Substitutions in a minibinder against a CYTH domain-containing protein

The target is a CYTH domain-containing protein from Formicinae.

Target sequence: MENIEIKAKIHDIDRVISKAKELSNNDGKIIKQHDVFFNATKSRLKLRKFEDGTAQLISYARPNVIGPKVSVYDKASIYADTVDLIEHILSDSIGVMGVVKKTRHLYMVDRTRVHIDNVDDLGNFIELEVMMRSDNKNIVDCDRETAEKIATDLMQALSIKEEDLIAEAYIDLLNRKNNLNMDSAQM

Starting binder: MKITSNVTPEILREVLEAMPGLPDDWELQVVGKPRERDGRPVTVVYAYAQDPHTELMAFYEAEFYPR

Folding the sequences together gives this model.
Amino acid sequence: MENIEIKAKIHDIDRVISKAKELSNNDGKIIKQHDVFFNATKSRLKLRKFEDGTAQLISYARPNVIGPKVSVYDKASIYADTVDLIEHILSDSIGVMGVVKKTRHLYMVDRTRVHIDNVDDLGNFIELEVMMRSDNKNIVDCDRETAEKIATDLMQALSIKEEDLIAEAYIDLLNRKNNLNMDSAQM
Amino acid sequence: MKITSNVTPEILREVLEAMPGLPDDWELQVVGKPRERDGRPVTVVYAYAQDPHTELMAFYEAEFYPR
């Protein structure tokens, strides 16, 4: 699975949601995600839990760079009656690195997934995922350069400034915030 | 399956044939957009088949020229 991703902090989530509704001509979808991250040695490993009780086990790797970047991942769907056992097995075997909880507003603009996220204990963010490959036979593939331009152009259409772009995943930002709070309390 | 579409029935049939085996409870949105290629009109079609409860989806994009 290969996409171009770009992420930014947003300061007015309602304005960005309104613009995303306009660009997509759709009211969008709201999805709550409860991500449990585990201590893995080769890649990032998380269990993403949903409100219907199902989950996805996700392995992924991506560079921590500002601007458009390639993300490579594998996902496995987990039936609701198995989720708690999978979480327990992984937690006991390799340990939990952290938890990210968010409310995601999802919009589709042409070949781009627009994610507008309210992330618990962290703030509001936008993530664009430009799909370079379709899941189906009769597809118009999109090369990396074209996908990067699509992402950048859409950020401009959403009025997202370069200074608000971020490189790190939410879990890394949360861990850094928690470490800074602990350091400050010790001073 | 809930389907929303702004394309012709012929294009919708092509999309459905290109996206077989979608779960019955997924939602399908088919969006056609007028574009131009080398001075010729073309319809770019985006199809989004989405799980109503997760971010899982299947994506299809194609270009359709008038006959």

All structures and binding effects here are computed predictions, not measurements.

Round 1 changes F to H at binder position 59, in strand 4. F59 rests against target R111, M131 and S134 and shares a backbone hydrogen bond with target D135. Against the starting design, the predicted binding advantage goes to the start. H59 touches target R111, M131 and I139 but loses S134 and the backbone bond, while binder E27 gains a salt bridge to target K29. The smaller, more polar ring probably seats the strand less well.

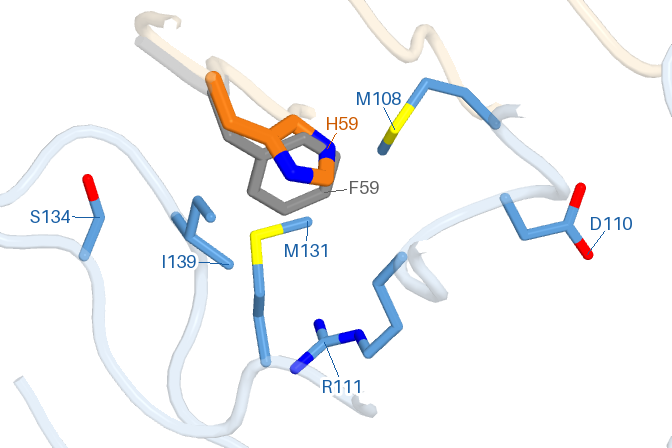
F to H at position 59, with the old side chain gray, the new one orange, and target residues, including R111, M131 and S134, blue. The close-ups each come from a single predicted structure, whose polar contacts are dashed; the text counts only contacts that most of the models share.

Round 2 changes A to R at position 58, where the alanine only grazes target D135 and N136. There is reason to expect that this makes binding stronger, and the variant becomes the current lead. R58 lies against target D135 and forms a salt bridge with it, and binder E61 gains a backbone hydrogen bond to target S134. Pairing with that acid likely explains the gain.

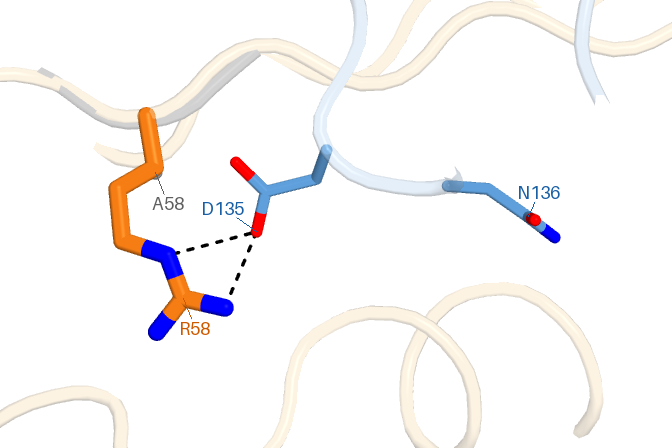
A to R at position 58, beside target D135 and N136.

Round 3 changes A to P at position 18, in helix 1, marginally in contact with target D135 and N136. The variant is predicted to bind far worse than the current lead. No reliable complex emerges. Proline may distort the helix and the fold it supports.

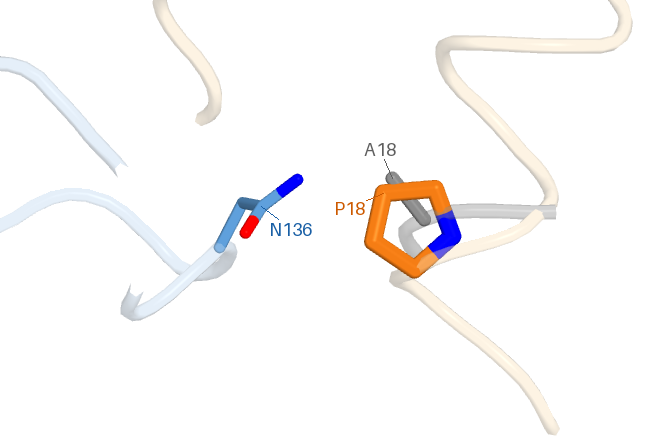
A to P at position 18, overlaid on the earlier pose near target N136.

Round 4 changes E to K at position 61, in strand 4. Besides its backbone bond to target S134, E61 has a salt bridge with target R111. Seemingly, the variant's computed affinity is far lower than the current lead's. The backbone bond survives, but K61 puts a positive charge beside R111. Repulsion probably outweighs new contacts from binder T54 and L56 to target Q56 and K75, respectively.

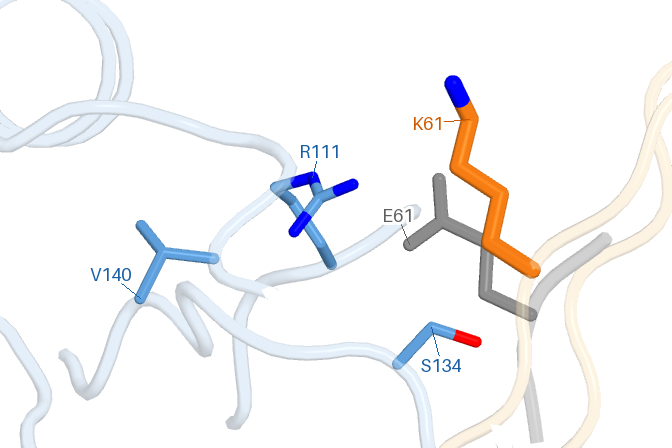
E to K at position 61, with target R111, S134 and V140.

Round 5 changes A to E at position 62, a strand 4 residue that just brushes target I139. This variant of the current lead is modelled as a much weaker binder. Its placement is uncertain, but a longer, charged side chain may fit poorly near the hydrophobic isoleucine.

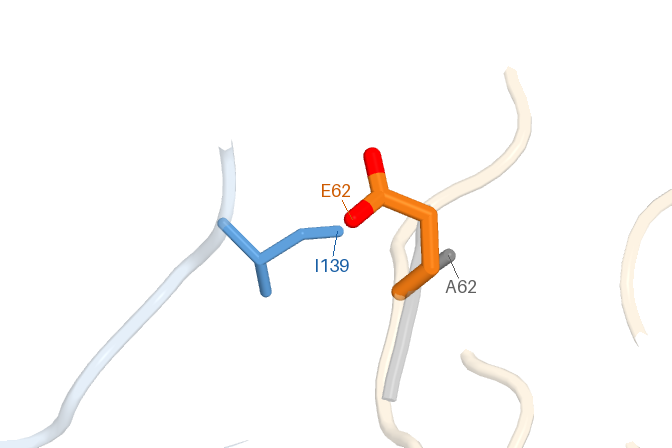
A to E at position 62, overlaid on the earlier pose near target I139.

Round 6 changes Y to L at position 46, in strand 3, where the ring lies against target D110. In predicted binding, the current lead holds a large advantage. L46 still touches D110, and binder E61 adds a backbone hydrogen bond to target N136, so the contacts do not explain the drop.

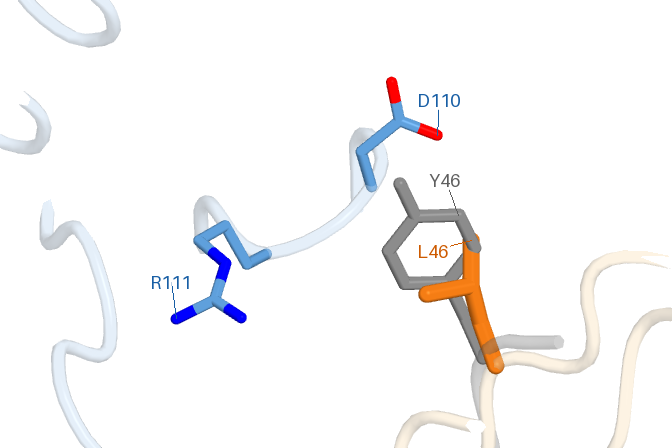
Y to L at position 46, with target D110 and R111.

Round 7 changes R to G at position 58, the salt-bridge partner of target D135. Binding is expected to be much weaker than the current lead's. G58 makes no lasting target contact, and binder E61 loses its backbone bond to target S134. Beyond removing the charge, glycine may loosen the strand.

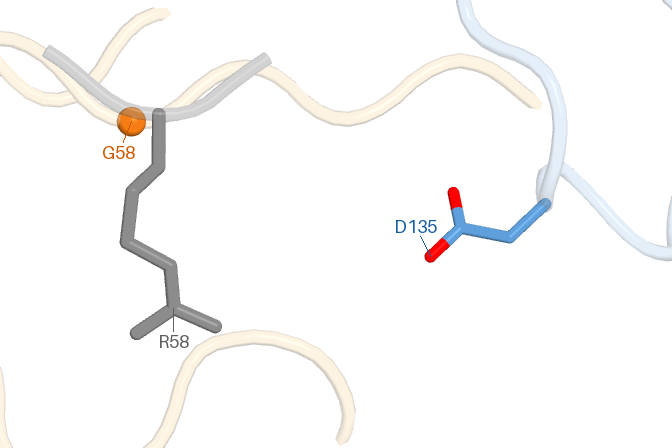
R to G at position 58, beside target D135.

Round 8 changes Y to D at position 60, in strand 4, where the tyrosine leans on target N136. The variant is predicted to bind far worse than the current lead. D60 keeps that contact and adds a hydrogen bond to N136, but binder R58 parts from target D135, and binder E61 loses its bond to target S134. An acid so near D135 may unsettle this whole stretch.

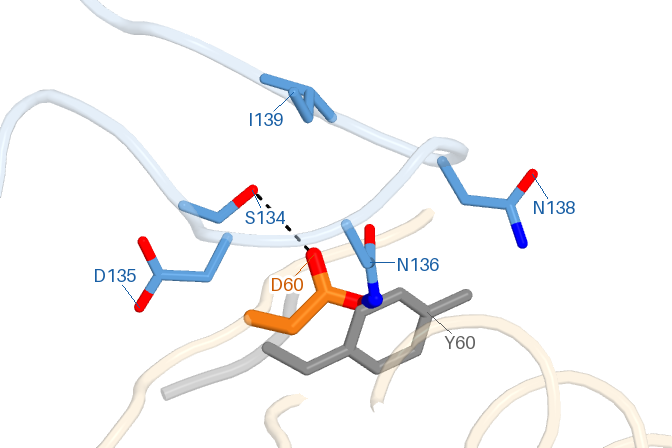
Y to D at position 60, with target S134, D135 and N136.

Round 9 changes Y to R at position 46, replacing the ring next to target D110. The variant's computed affinity appears far lower than the current lead's. Although arginine could in principle pair with D110, no dependable binding mode is found. Since leucine also fares badly, the position may need tyrosine's aromatic shape.

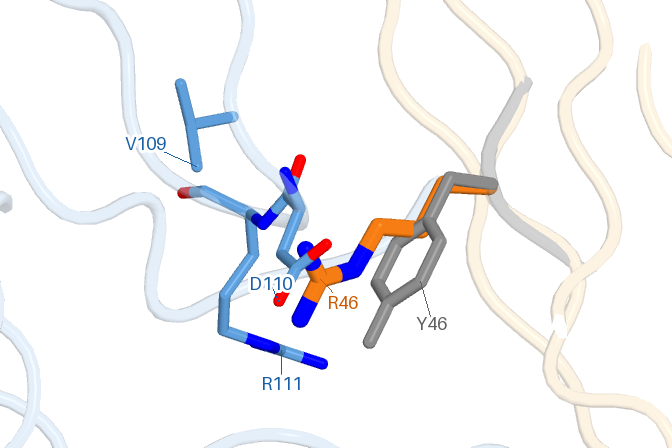
Y to R at position 46, overlaid on the earlier pose near target V109, D110 and R111.

Round 10 changes E to D at position 61, which bonds to target R111 and S134. As a variant of the current lead, it is a much weaker binder in the prediction. Its contacts cannot be assigned. Aspartate keeps the charge but is one carbon shorter, suggesting that reaching R111 takes length too.

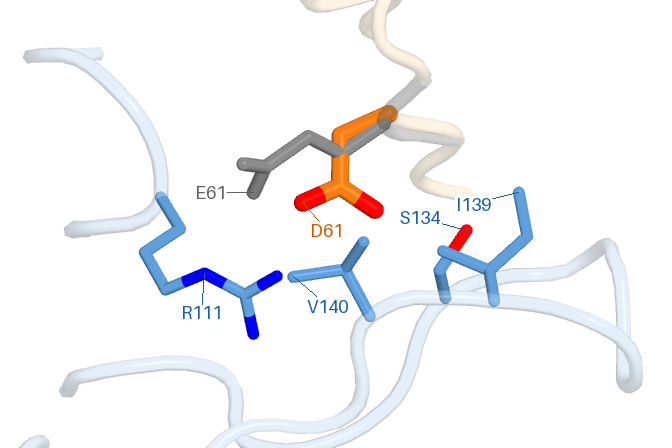
E to D at position 61, overlaid on the earlier pose near target R111 and S134.

Round 11 changes T to I at binder position 54, a loop residue touching target F50. Variant versus current lead, predicted binding strongly favors the lead. The variant has no settled position on the target, leaving the cause unclear. Losing the hydroxyl while keeping a stiff, branched side chain may not suit this loop.

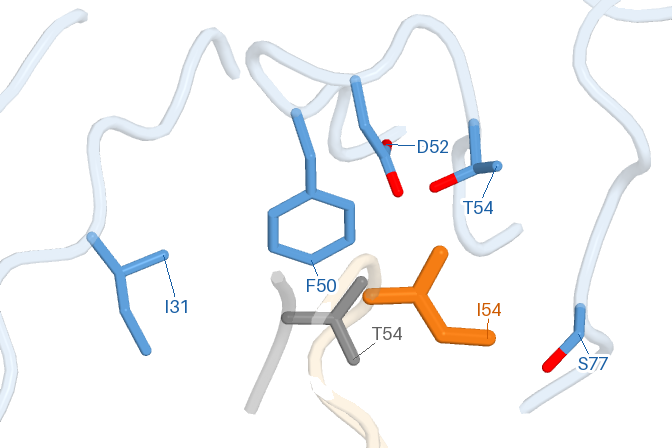
T to I at binder position 54, overlaid on the earlier pose near target I31, F50 and D52.

Round 12 changes R to H at position 58, replacing the arginine paired with target D135. There is reason to expect weaker binding than with the current lead. H58 scarcely reaches D135, and binder E61 loses its backbone bond to target S134. Histidine, shorter and mostly neutral, probably cannot replace the salt bridge.

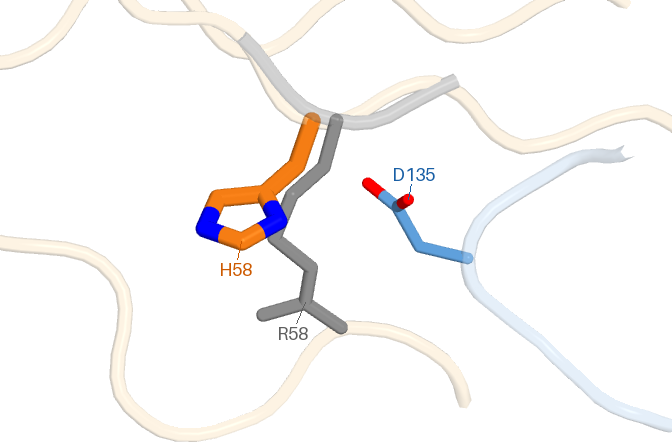
R to H at position 58, beside target D135.

Round 13 changes M to H at position 57, in strand 4, nestled among target M108, R113 and M131. The variant is computed to bind far worse than the current lead. It yields no trustworthy complex. A flexible, nonpolar chain likely fits against the two target methionines better than a rigid, polar ring.

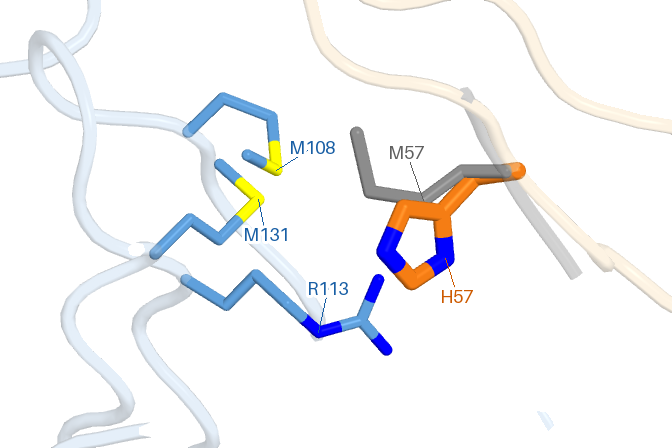
M to H at position 57, overlaid on the earlier pose near target M108, R113 and M131.

Round 14 changes E to S at loop position 55. In the current lead, E55 has salt bridges to target R48 and R104, a hydrogen bond to target Q33 and a backbone hydrogen bond to target R113. The variant's modelled affinity seems far lower than the lead's. Its orientation is unresolved, but a short, neutral serine presumably cannot hold the arginines as glutamate does.

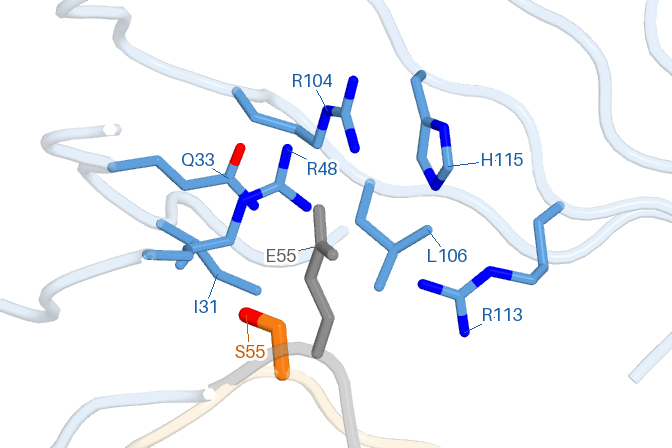
E to S at position 55, overlaid on the earlier pose near target Q33, R48, R104 and R113.

Round 15 changes E to V at position 55, facing the same target arginines. This variant of the current lead is predicted to be a much weaker binder. Again, no reliable arrangement appears. With both a polar and a nonpolar replacement faring poorly, the missing carboxylate is the likely common cause.

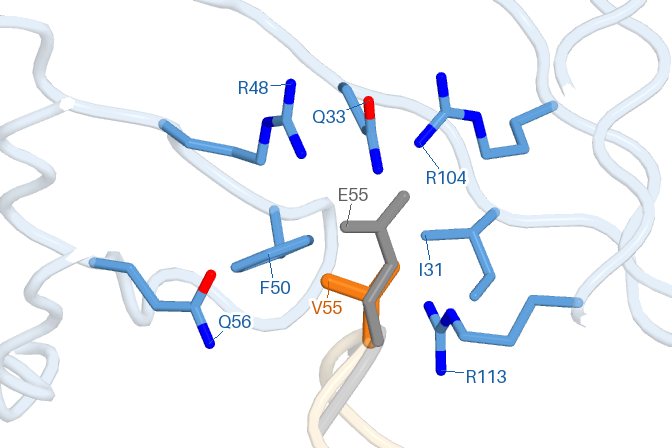
E to V at position 55, overlaid on the earlier pose near target Q33, R48 and R104.

Round 16 changes T to Y at binder position 54, where threonine sits against target F50. Against the current lead, the predicted binding advantage goes to the variant, which takes over and retains R58. Y54 lies against target K29, I31 and L106 and makes a backbone hydrogen bond to target R113. Binder H53 gains hydrogen bonds to target D52 and the target's own T54. In exchange, binder E55 loses its bonds to target R104 and R113, binder R58 keeps only its salt bridge to target D135, and binder K2 nears the like-charged target K29. The ring's broad contact with nonpolar surface probably outweighs these costs, and tyrosine has a reach and a hydroxyl that isoleucine lacks.

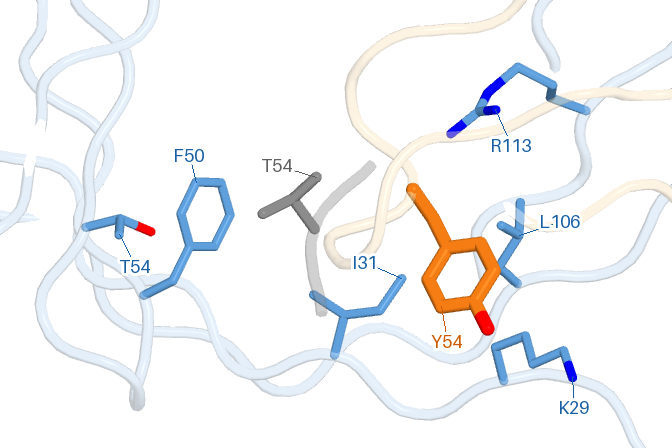
T to Y at binder position 54, with target K29, I31, F50, L106 and R113.

Round 17 changes Y to V at position 48, in strand 3. Y48 touches target M108 and D110 and hydrogen-bonds to the D110 backbone. The variant is expected to bind far worse than the current lead. It cannot be placed with confidence. Valine has no hydroxyl for that bond and is probably too short to cover the same surface.

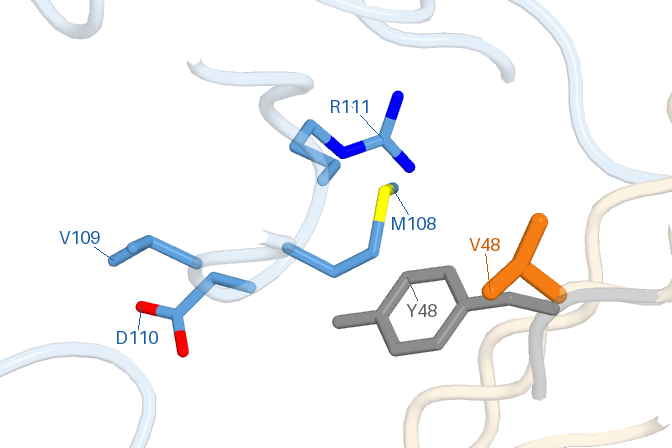
Y to V at position 48, overlaid on the earlier pose near target M108 and D110.

The best design carries two substitutions, A to R at position 58 and T to Y at position 54, and is predicted to bind far better than the start, in a confidently modelled complex.

Final binder: MKITSNVTPEILREVLEAMPGLPDDWELQVVGKPRERDGRPVTVVYAYAQDPHYELMRFYEAEFYPR

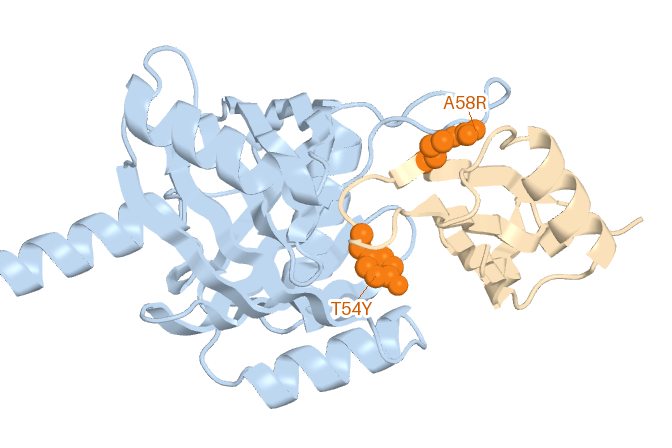
The final complex, with the target pale blue, the binder pale orange, and binder Y54 and R58 as orange spheres.

The predictions favor an interface carried by binder positions 54 to 61 and the strand 3 tyrosines. They favor long side chains of complementary charge: glutamate at 55 for target R48 and K75, its partners in the final complex, arginine at 58 for target D135, and glutamate at 61 for target R111. For packing, they prefer tyrosine at 54 against target K29, I31 and L106, methionine at 57 and phenylalanine at 59 around target M131, tyrosine at 60 by target N136, and tyrosines at 46 and 48 by target D110.

They disfavor removing the charge at 55 or 58, reversing or shortening it at 61, and adding acids at 60 or 62. They also count against histidine at 57 or 59, isoleucine at 54, proline at helix position 18, and the nonaromatic replacements tried at 46 and 48.